Student: Which surface does this nanobody cover on its target, a SpoVT-AbrB domain-containing protein from Thermoprotei? Here are the sequences.

Target: MMKELRLKVKVDSKGRVTIPQHIRESLSIGTGTYFEMMVDFENKQIVLKPLIKGRSEGIVLDVVVKANTAKDLYEIMNTCIEGGYDIISFNCIHGEAYECTLSVYAIDEEQASKLRRLLHNYLRI

Starting nanobody: QVQLVESGGGSVQAGGSLRLSCAASGVIFRAPFTGWFRQAPGKQREFVAAIIGSGGNTYYADSVKGRFTITRDNAKNTMYLQMDSLKPEDTAVYYCNALESSPDDGNGNYWGQGTQVTVSS

Co-folded model of the target and the binder:
């Protein structure tokens, strides 16, 4: 049976919930840690999963890409998936082209360096 | 294990409407890319519409902009494509797609089996 600690936490007026310091320390969750929030509306549950927990040597990269079409956006993201990157966020401003900030998780420095080569046709210099 | 299942295809006269559904199982419903592609006989598969990023922004091919609307119901882990003002040119097999960062099977690009849409003059 899995060990389980049950705590009461309270949502404040700004919608915030505090993860107690001793829990953050026990799970090696530092300031700046990204979480995936999974919402189960049927069971009214929220699960927070650290994106880089268990990948302590991983690297978060932010790259700016330019794409002319939505098909280009697909190709950028698929290149990341096929290359083994976890996509953390992808946000675009659309003018004459899409200018997007892509945040990805790379497992090491070699993978981080490789991403810029894989996306060279889309990078904004 | 991730599966995508399309439904809602069929035959309709030009000017009509259809709504396609894509139900996902075994996938996190907030995939960075979820969308629709289509393939007419003898043509390459082409992009139709997508929901991209955590903000849920929508993107459309020029040929469908203003006529098609993509939405997602996170509670049902289902994506929809509302197709209005259908034209014979819209006749194709429509596929749903999701790109998801998944370490478990080494493949993060998921496709449905496709659903036929036929628009007659």
């Amino acid at each position: 049976m899995m060990k389980e600690l049950r705590l009461k936490v309270k949502v404040d007026s700004k919608g915030r919930v505090t993860i107690p310091q001793h829990i953050r320390e026990s799970l090696s969750i530092g300031t700046g840690t990204y979480f995936e929030m999974m919402v189960d509306f049927e069971n009214k549950q929220i699960v927070l999963k650290p994106l880089i927990k268990g990948r302590s040597e991983g690297i978060v990269l932010d790259v700016v890409v330019k794409a002319n079409t939505a098909k280009d956006l697909y190709e950028i993201m698929n290149t990341c998936i096929e290359g083994g990157y976890d996509i953390i966020s992808f946000n675009c401003i659309h003018g004459e082209a899409y200018e997007c900030t892509l945040s990805v998780y790379a497992i090491d420095e070699e993978q981080a360096s490789k991403l810029r080569r894989l996306l060279h046709n889309y990078l904004r210099i | 294990q991730v599966q995508l299942v399309e439904s809602g295809g069929g035959s309709v006269q030009a000017g009509g409407s259809l709504r396609l559904s894509c139900a996902a199982s075994g996938v996190i419903f907030r995939a960075p890319f979820t969308g629709w592609f289509r393939q007419a006989p003898g043509k390459q598969r082409e992009f139709v519409a997508a929901i991209i990023g955590s903000g849920g922004n929508t993107y459309y091919a020029d040929s469908v902009k203003g006529r098609f609307t993509i939405t997602r119901d996170n509670a049902k882990n289902t994506m929809y494509l509302q197709m209005d003002s259908l034209k014979p040119e819209d006749t194709a097999v429509y596929y749903c797609n999701a790109l998801e960062s998944s370490p478990d099977d080494g493949n993060g690009n998921y496709w449905g089996q496709g659903t036929q849409v036929t628009v007659s003059s």

Tutor: It covers a helix bearing the target's Ala70, Leu73, Tyr74, Met77 and Asn78, and neighbouring strands bearing Asp86, Ile87, Phe90 and Tyr98. Numbering runs sequentially along each chain, not by an antibody scheme. The structures and binding effects we discuss are all computed, not measured. Each variant is made from the current lead, the best design so far, and compared with it.

Student: Is predicted binding diminished in the E100T variant?

Tutor: No, it is enhanced, and this becomes the current lead. In the binder's CDR3, Glu100 only grazes the target's Ile81, and so does threonine. Removing a negative charge may help, but the contacts don't explain the gain.

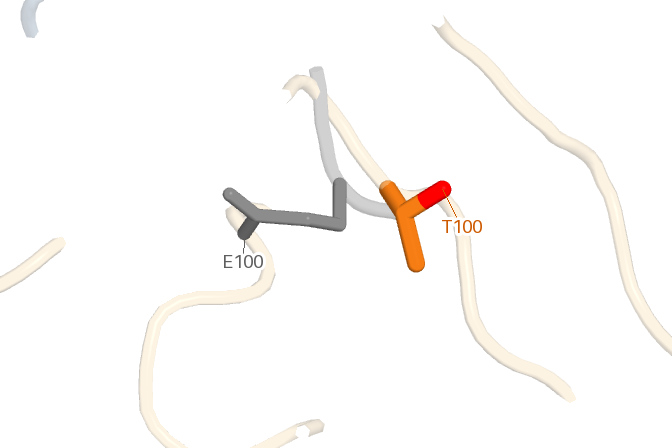
E100T has no target residue near enough to draw; throughout the close-ups, old side chains are gray, new ones orange and target residues blue. Here and below, any dashes link polar atoms that lie close in one sampled model; the text follows the consensus of the predictions, so the two can differ.

Student: Say whether Y59I with N97Q raises predicted binding.

Tutor: It doesn't; it lowers it sharply, so neither is kept. In the lead, Tyr59 of CDR2 rests against the target's Leu73 and Tyr98, while Asn97 of CDR3 brushes the target's Tyr74. The variant has no reliable docked position, and either mutation could be responsible.

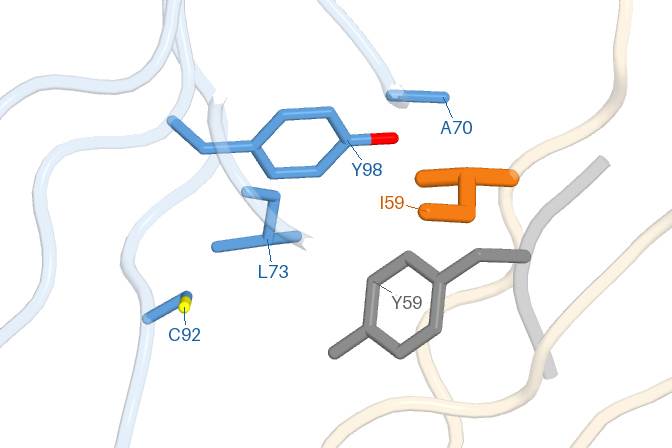
Y59I is shown with the target's Ala70, Leu73, Cys92 and Tyr98.

Student: Summarise the predicted consequence of L99R with S101R.

Tutor: Greatly reduced binding, and the lead stands. In CDR3, Leu99 lies against the target's Tyr74, Met77 and Asn78, and Ser101 hydrogen-bonds to its Asp86 and Ile87 backbone. With both arginines, no convincing complex emerges. Long charged side chains may fit poorly here, though their effects can't be separated.

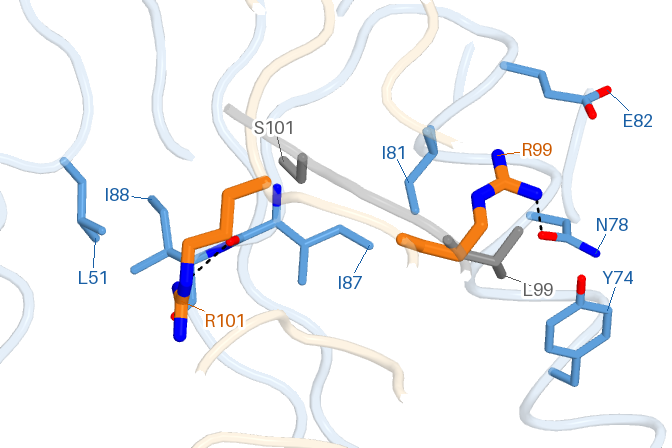
L99R and S101R are shown with target residues including Tyr74, Asn78, Ile81 and Ile87.

Student: Do F29S and P32V together diminish modelled binding?

Tutor: No, they enhance it, and both CDR1 mutations join the lead. Position 29 has no consistent target contact either way, and Val32 sits against the target's Met77 and Ile87 as proline does. The binder's Arg30 also stops lying near the target's Lys49, which may ease repulsion between positive charges. Neither mutation can take the credit alone.

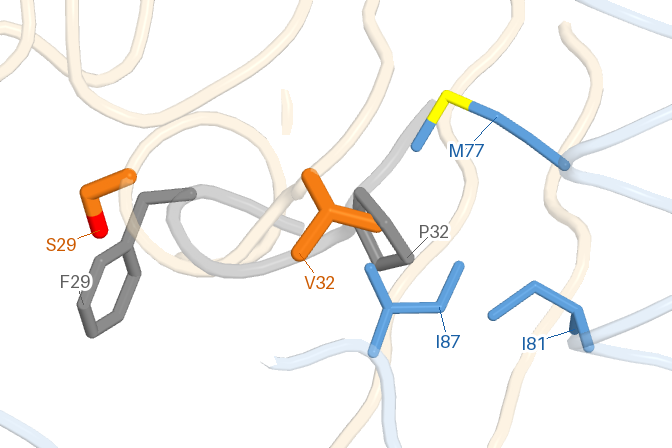
P32V and F29S are shown with the target's Met77, Ile81 and Ile87.

Student: Does Y59M raise predicted binding?

Tutor: It doesn't; it lowers it, so tyrosine stays. Tyr59 now touches the target's Leu73, Cys92 and Tyr98, and methionine trades Cys92 for Ala70. Elsewhere, the binder's Asn57 gains a hydrogen bond to the Cys92 backbone and Ser101 settles against the target's Ile87, while framework Phe47 loses the target's Lys71. A flat, rigid ring may fill this patch better than a flexible chain.

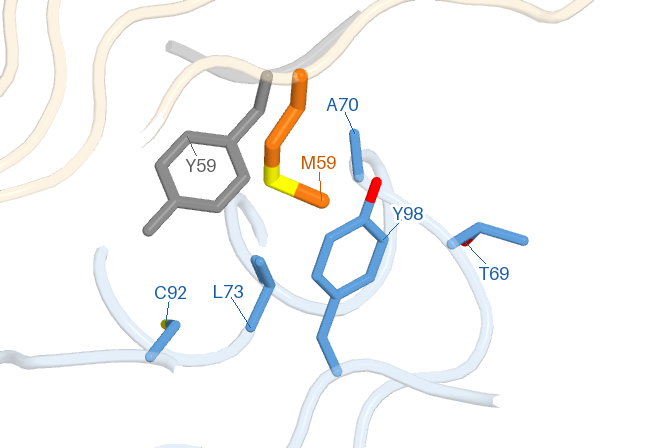
Y59M is shown with the target's Thr69, Ala70, Leu73, Cys92 and Tyr98.

Student: Summarise what Y59F with L99Q is expected to do.

Tutor: Severely reduced binding, with no dependable pose, so both are dropped. Phenylalanine keeps the ring that meets the target's Leu73, Cys92 and Tyr98 but lacks the hydroxyl. Glutamine puts a polar amide where leucine meets the target's Tyr74, Met77, Asn78 and Ile81. That looks the harsher change, but the pair doesn't prove it.

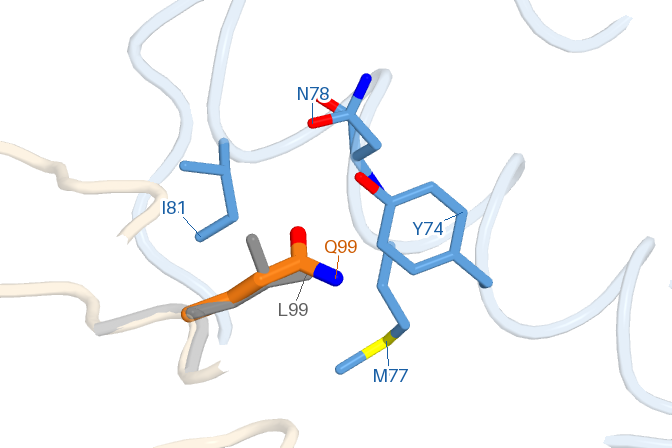
L99Q is shown with the target's Tyr74, Met77, Asn78 and Ile81.

Student: Is predicted binding diminished by D104N?

Tutor: No, it is essentially undiminished, and the lead keeps aspartate. Asp104 in CDR3 forms a salt bridge with the target's Lys49 but also sits near its negatively charged Glu36. Asparagine makes no lasting contact, so perhaps the lost attraction and lost repulsion cancel.

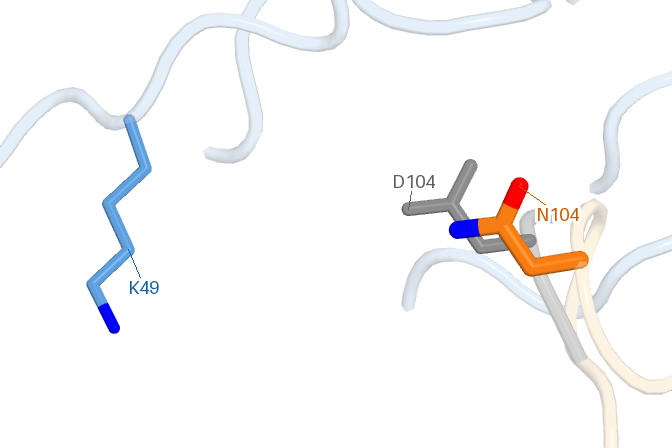
D104N is shown with the target's Lys49.

Student: Say whether F33L raises modelled binding.

Tutor: It doesn't; it lowers it steeply, so Phe33 stays in CDR1. Leucine still touches the target's Tyr74 and Met77, and the binder's Asn97 gains a hydrogen bond to Tyr74. But the binder's Ile52 loses the target's Leu73 and Met77, and Tyr59 loses its Cys92. The larger ring probably helps seat the neighbouring CDR2.

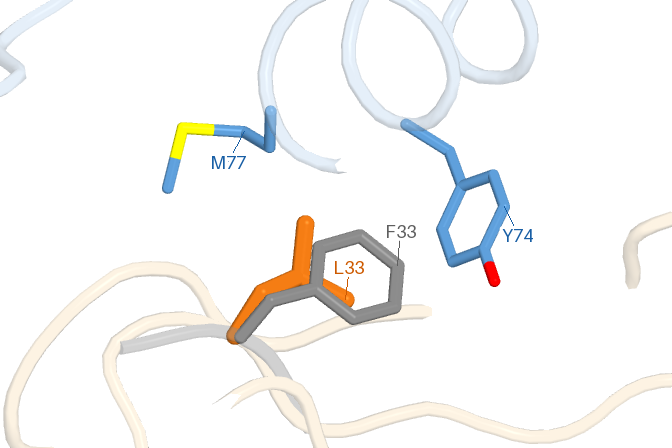
F33L is shown with the target's Tyr74 and Met77.

Student: What is the predicted consequence of N107V?

Tutor: Much reduced binding, so it is left behind. Asn107 in CDR3 leans on the target's Ile81 and hydrogen-bonds to the backbone of Ile81 and Tyr85. Valine's side chain can't make such bonds and only skims Ile81. The binder's Tyr59 and Pro103 also lose the target's Cys92 and Leu51, respectively, suggesting that the disturbance spreads.

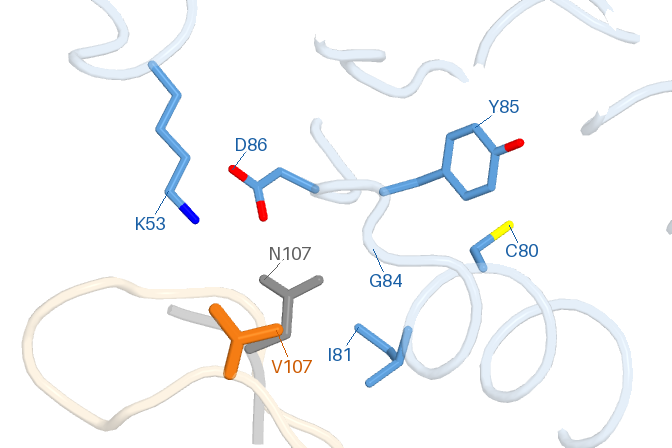
N107V is shown with target residues including Cys80, Ile81, Tyr85 and Asp86.

Student: Is predicted binding diminished in the G108P variant?

Tutor: Yes, drastically, and the lead is unchanged. Gly108 in CDR3 hardly reaches the target's Ile81, yet with proline the binder finds no credible placement. Glycine allows backbone angles that proline forbids, so the loop's shape may be what suffers.

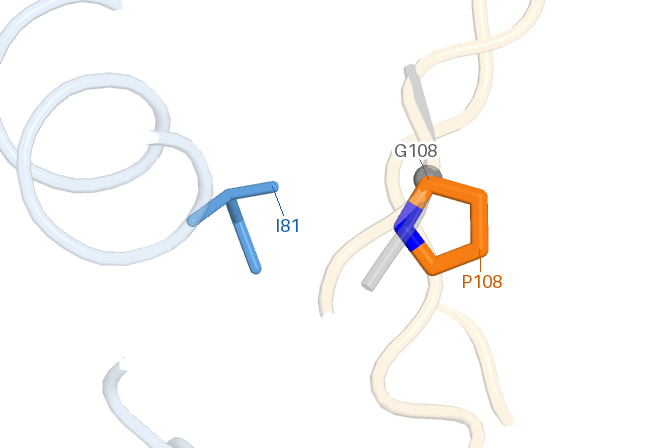
G108P is shown with the target's Ile81, the variant laid onto the earlier design's pose.

Student: Say whether I52T raises predicted binding.

Tutor: It doesn't; it lowers it, so isoleucine remains. Ile52 in CDR2 spans the target's Leu73, Met77 and Phe90, whereas threonine keeps only Met77. A smaller, more polar side chain probably covers this greasy patch less well.

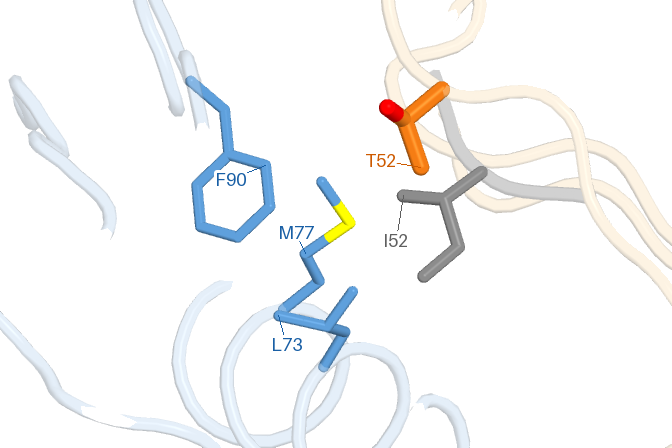
I52T is shown with the target's Leu73, Met77 and Phe90.

Student: Summarise the modelled effect of V32R with I52S.

Tutor: Heavily reduced binding, and neither is kept. Arg32 gives up valine's contact with the target's Met77, stays against Ile87, and adds a salt bridge to Glu36 and a hydrogen bond to the Ile87 backbone. Ser52 holds none of isoleucine's contacts. That fits the threonine result, though arginine may share the blame despite its new polar bonds.

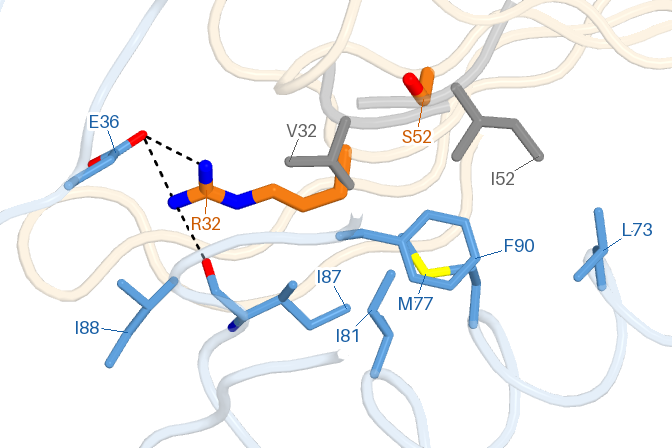
V32R and I52S are shown with target residues including Glu36, Leu73, Met77, Ile87 and Phe90.

Student: Does S101N diminish predicted binding?

Tutor: No, it enhances it, and this becomes the current lead. Asparagine keeps serine's hydrogen bond to the target's Ile87 backbone and also nestles against Asp86 and Ile87. That fuller fit along the strand seems to outweigh losses elsewhere: the binder's Pro103 leaves the target's Leu51, and Asn107 loses its packing and hydrogen bond with the target's Ile81.

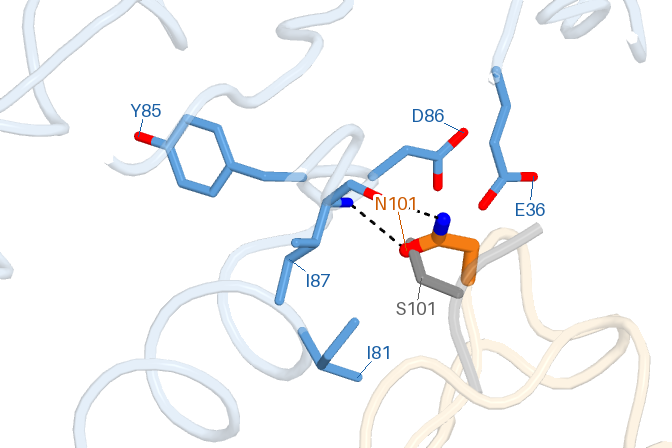
S101N is shown with the target's Glu36, Ile81, Tyr85, Asp86 and Ile87.

Student: Does L99S raise modelled binding?

Tutor: It doesn't; it lowers it greatly, so leucine stays. Leu99 covers the target's Tyr74, Met77 and Asn78, and with serine no trustworthy complex forms. This mutation comes alone, so it points to a need for hydrophobic bulk here, consistent with the arginine and glutamine variants.

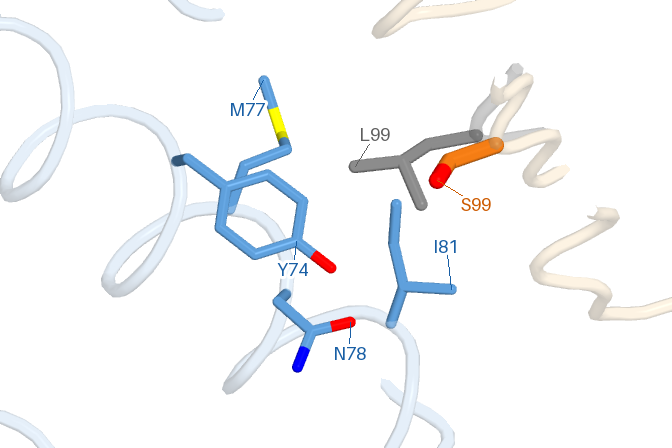
L99S is shown with the target's Tyr74, Met77, Asn78 and Ile81.

Student: Summarise the predicted consequence of I28L.

Tutor: Practically unaltered binding, and the lead keeps isoleucine. Neither side chain at this CDR1 position stays in touch with the target, so the swap probably has little to act on.

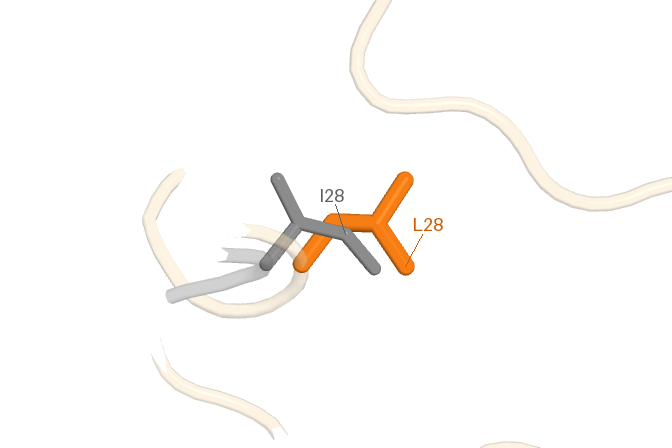
I28L is shown with the old binder laid onto the new pose and no target residue near enough to draw.

Student: Is predicted binding diminished in the D104S variant?

Tutor: No, it is about the same, and the mutation isn't adopted. In the current lead, Asp104 no longer has a steady partner on the target, and serine finds none. Together with D104N, this suggests the charge is dispensable.

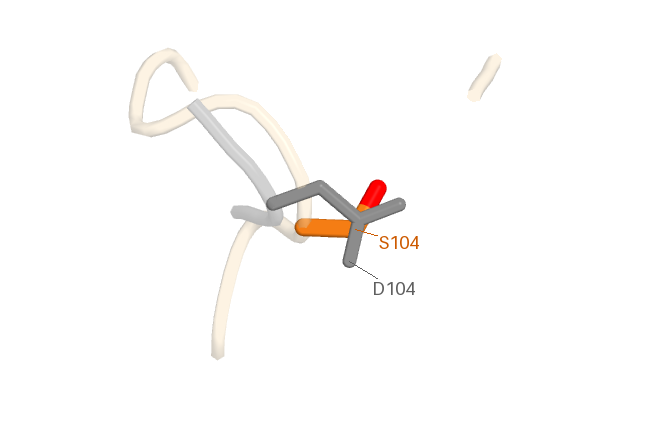
D104S is shown with no target residue near enough to draw.

Student: Say whether N109M raises predicted binding.

Tutor: It doesn't; it lowers it sharply, so asparagine stays. Asn109 in CDR3 hydrogen-bonds to the target's Tyr74 and Asn78. Methionine only brushes those residues and Glu82, and the binder shifts position, suggesting that the amide helps align it on the helix.

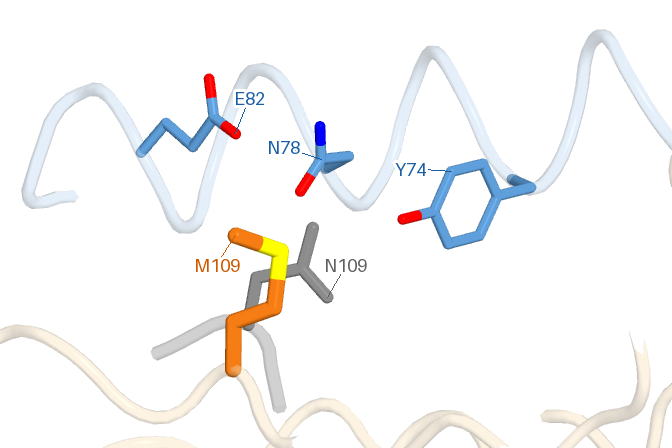
N109M is shown with the target's Tyr74, Asn78 and Glu82.

Student: Which design comes out best overall?

Tutor: The one carrying F29S, P32V, E100T and S101N. Its interface is confidently modelled, and its predicted binding is far better than the starting design's.

Final nanobody: QVQLVESGGGSVQAGGSLRLSCAASGVISRAVFTGWFRQAPGKQREFVAAIIGSGGNTYYADSVKGRFTITRDNAKNTMYLQMDSLKPEDTAVYYCNALTNSPDDGNGNYWGQGTQVTVSS

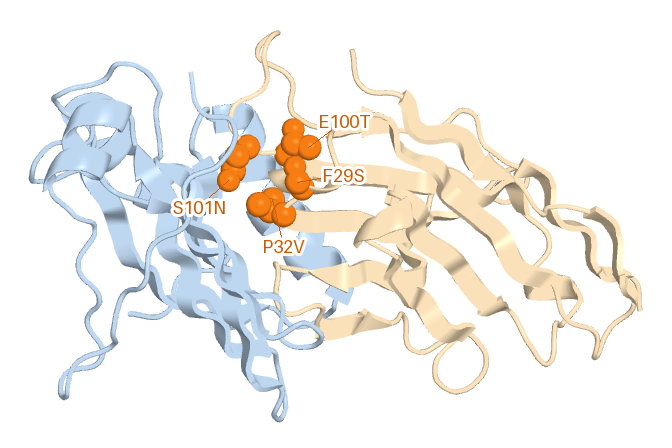
The whole final complex is shown with the target pale blue, the binder pale orange and side chains that differ from the start as orange spheres.

Student: So what does this target want from a binder?

Tutor: The predictions favor hydrophobic cover over the target's Leu73, Tyr74, Met77, Ile87 and Phe90. On the binder, that means an aromatic ring at 33, bulky aliphatic side chains at 52 and 99, tyrosine at 59 and a compact nonpolar residue such as valine at 32. Framework Phe37 and Phe47 also lie on the helix, though neither is varied here.

Around that core, they favor neutral hydrogen-bonding side chains on the binder: Asn101 at the target's Ile87 backbone, Ser102 (also unvaried) at its Asp86, and Asn109 at its Tyr74 and Asn78. They also prefer threonine to glutamate at 100 and retain Asn107 and Gly108, while 28 and 104 tolerate the changes tried. They argue against shrinking the core side chains or making them polar, replacing Asn107 or Asn109 with nonpolar residues, putting proline at 108, and counting on a salt bridge to make up for lost packing.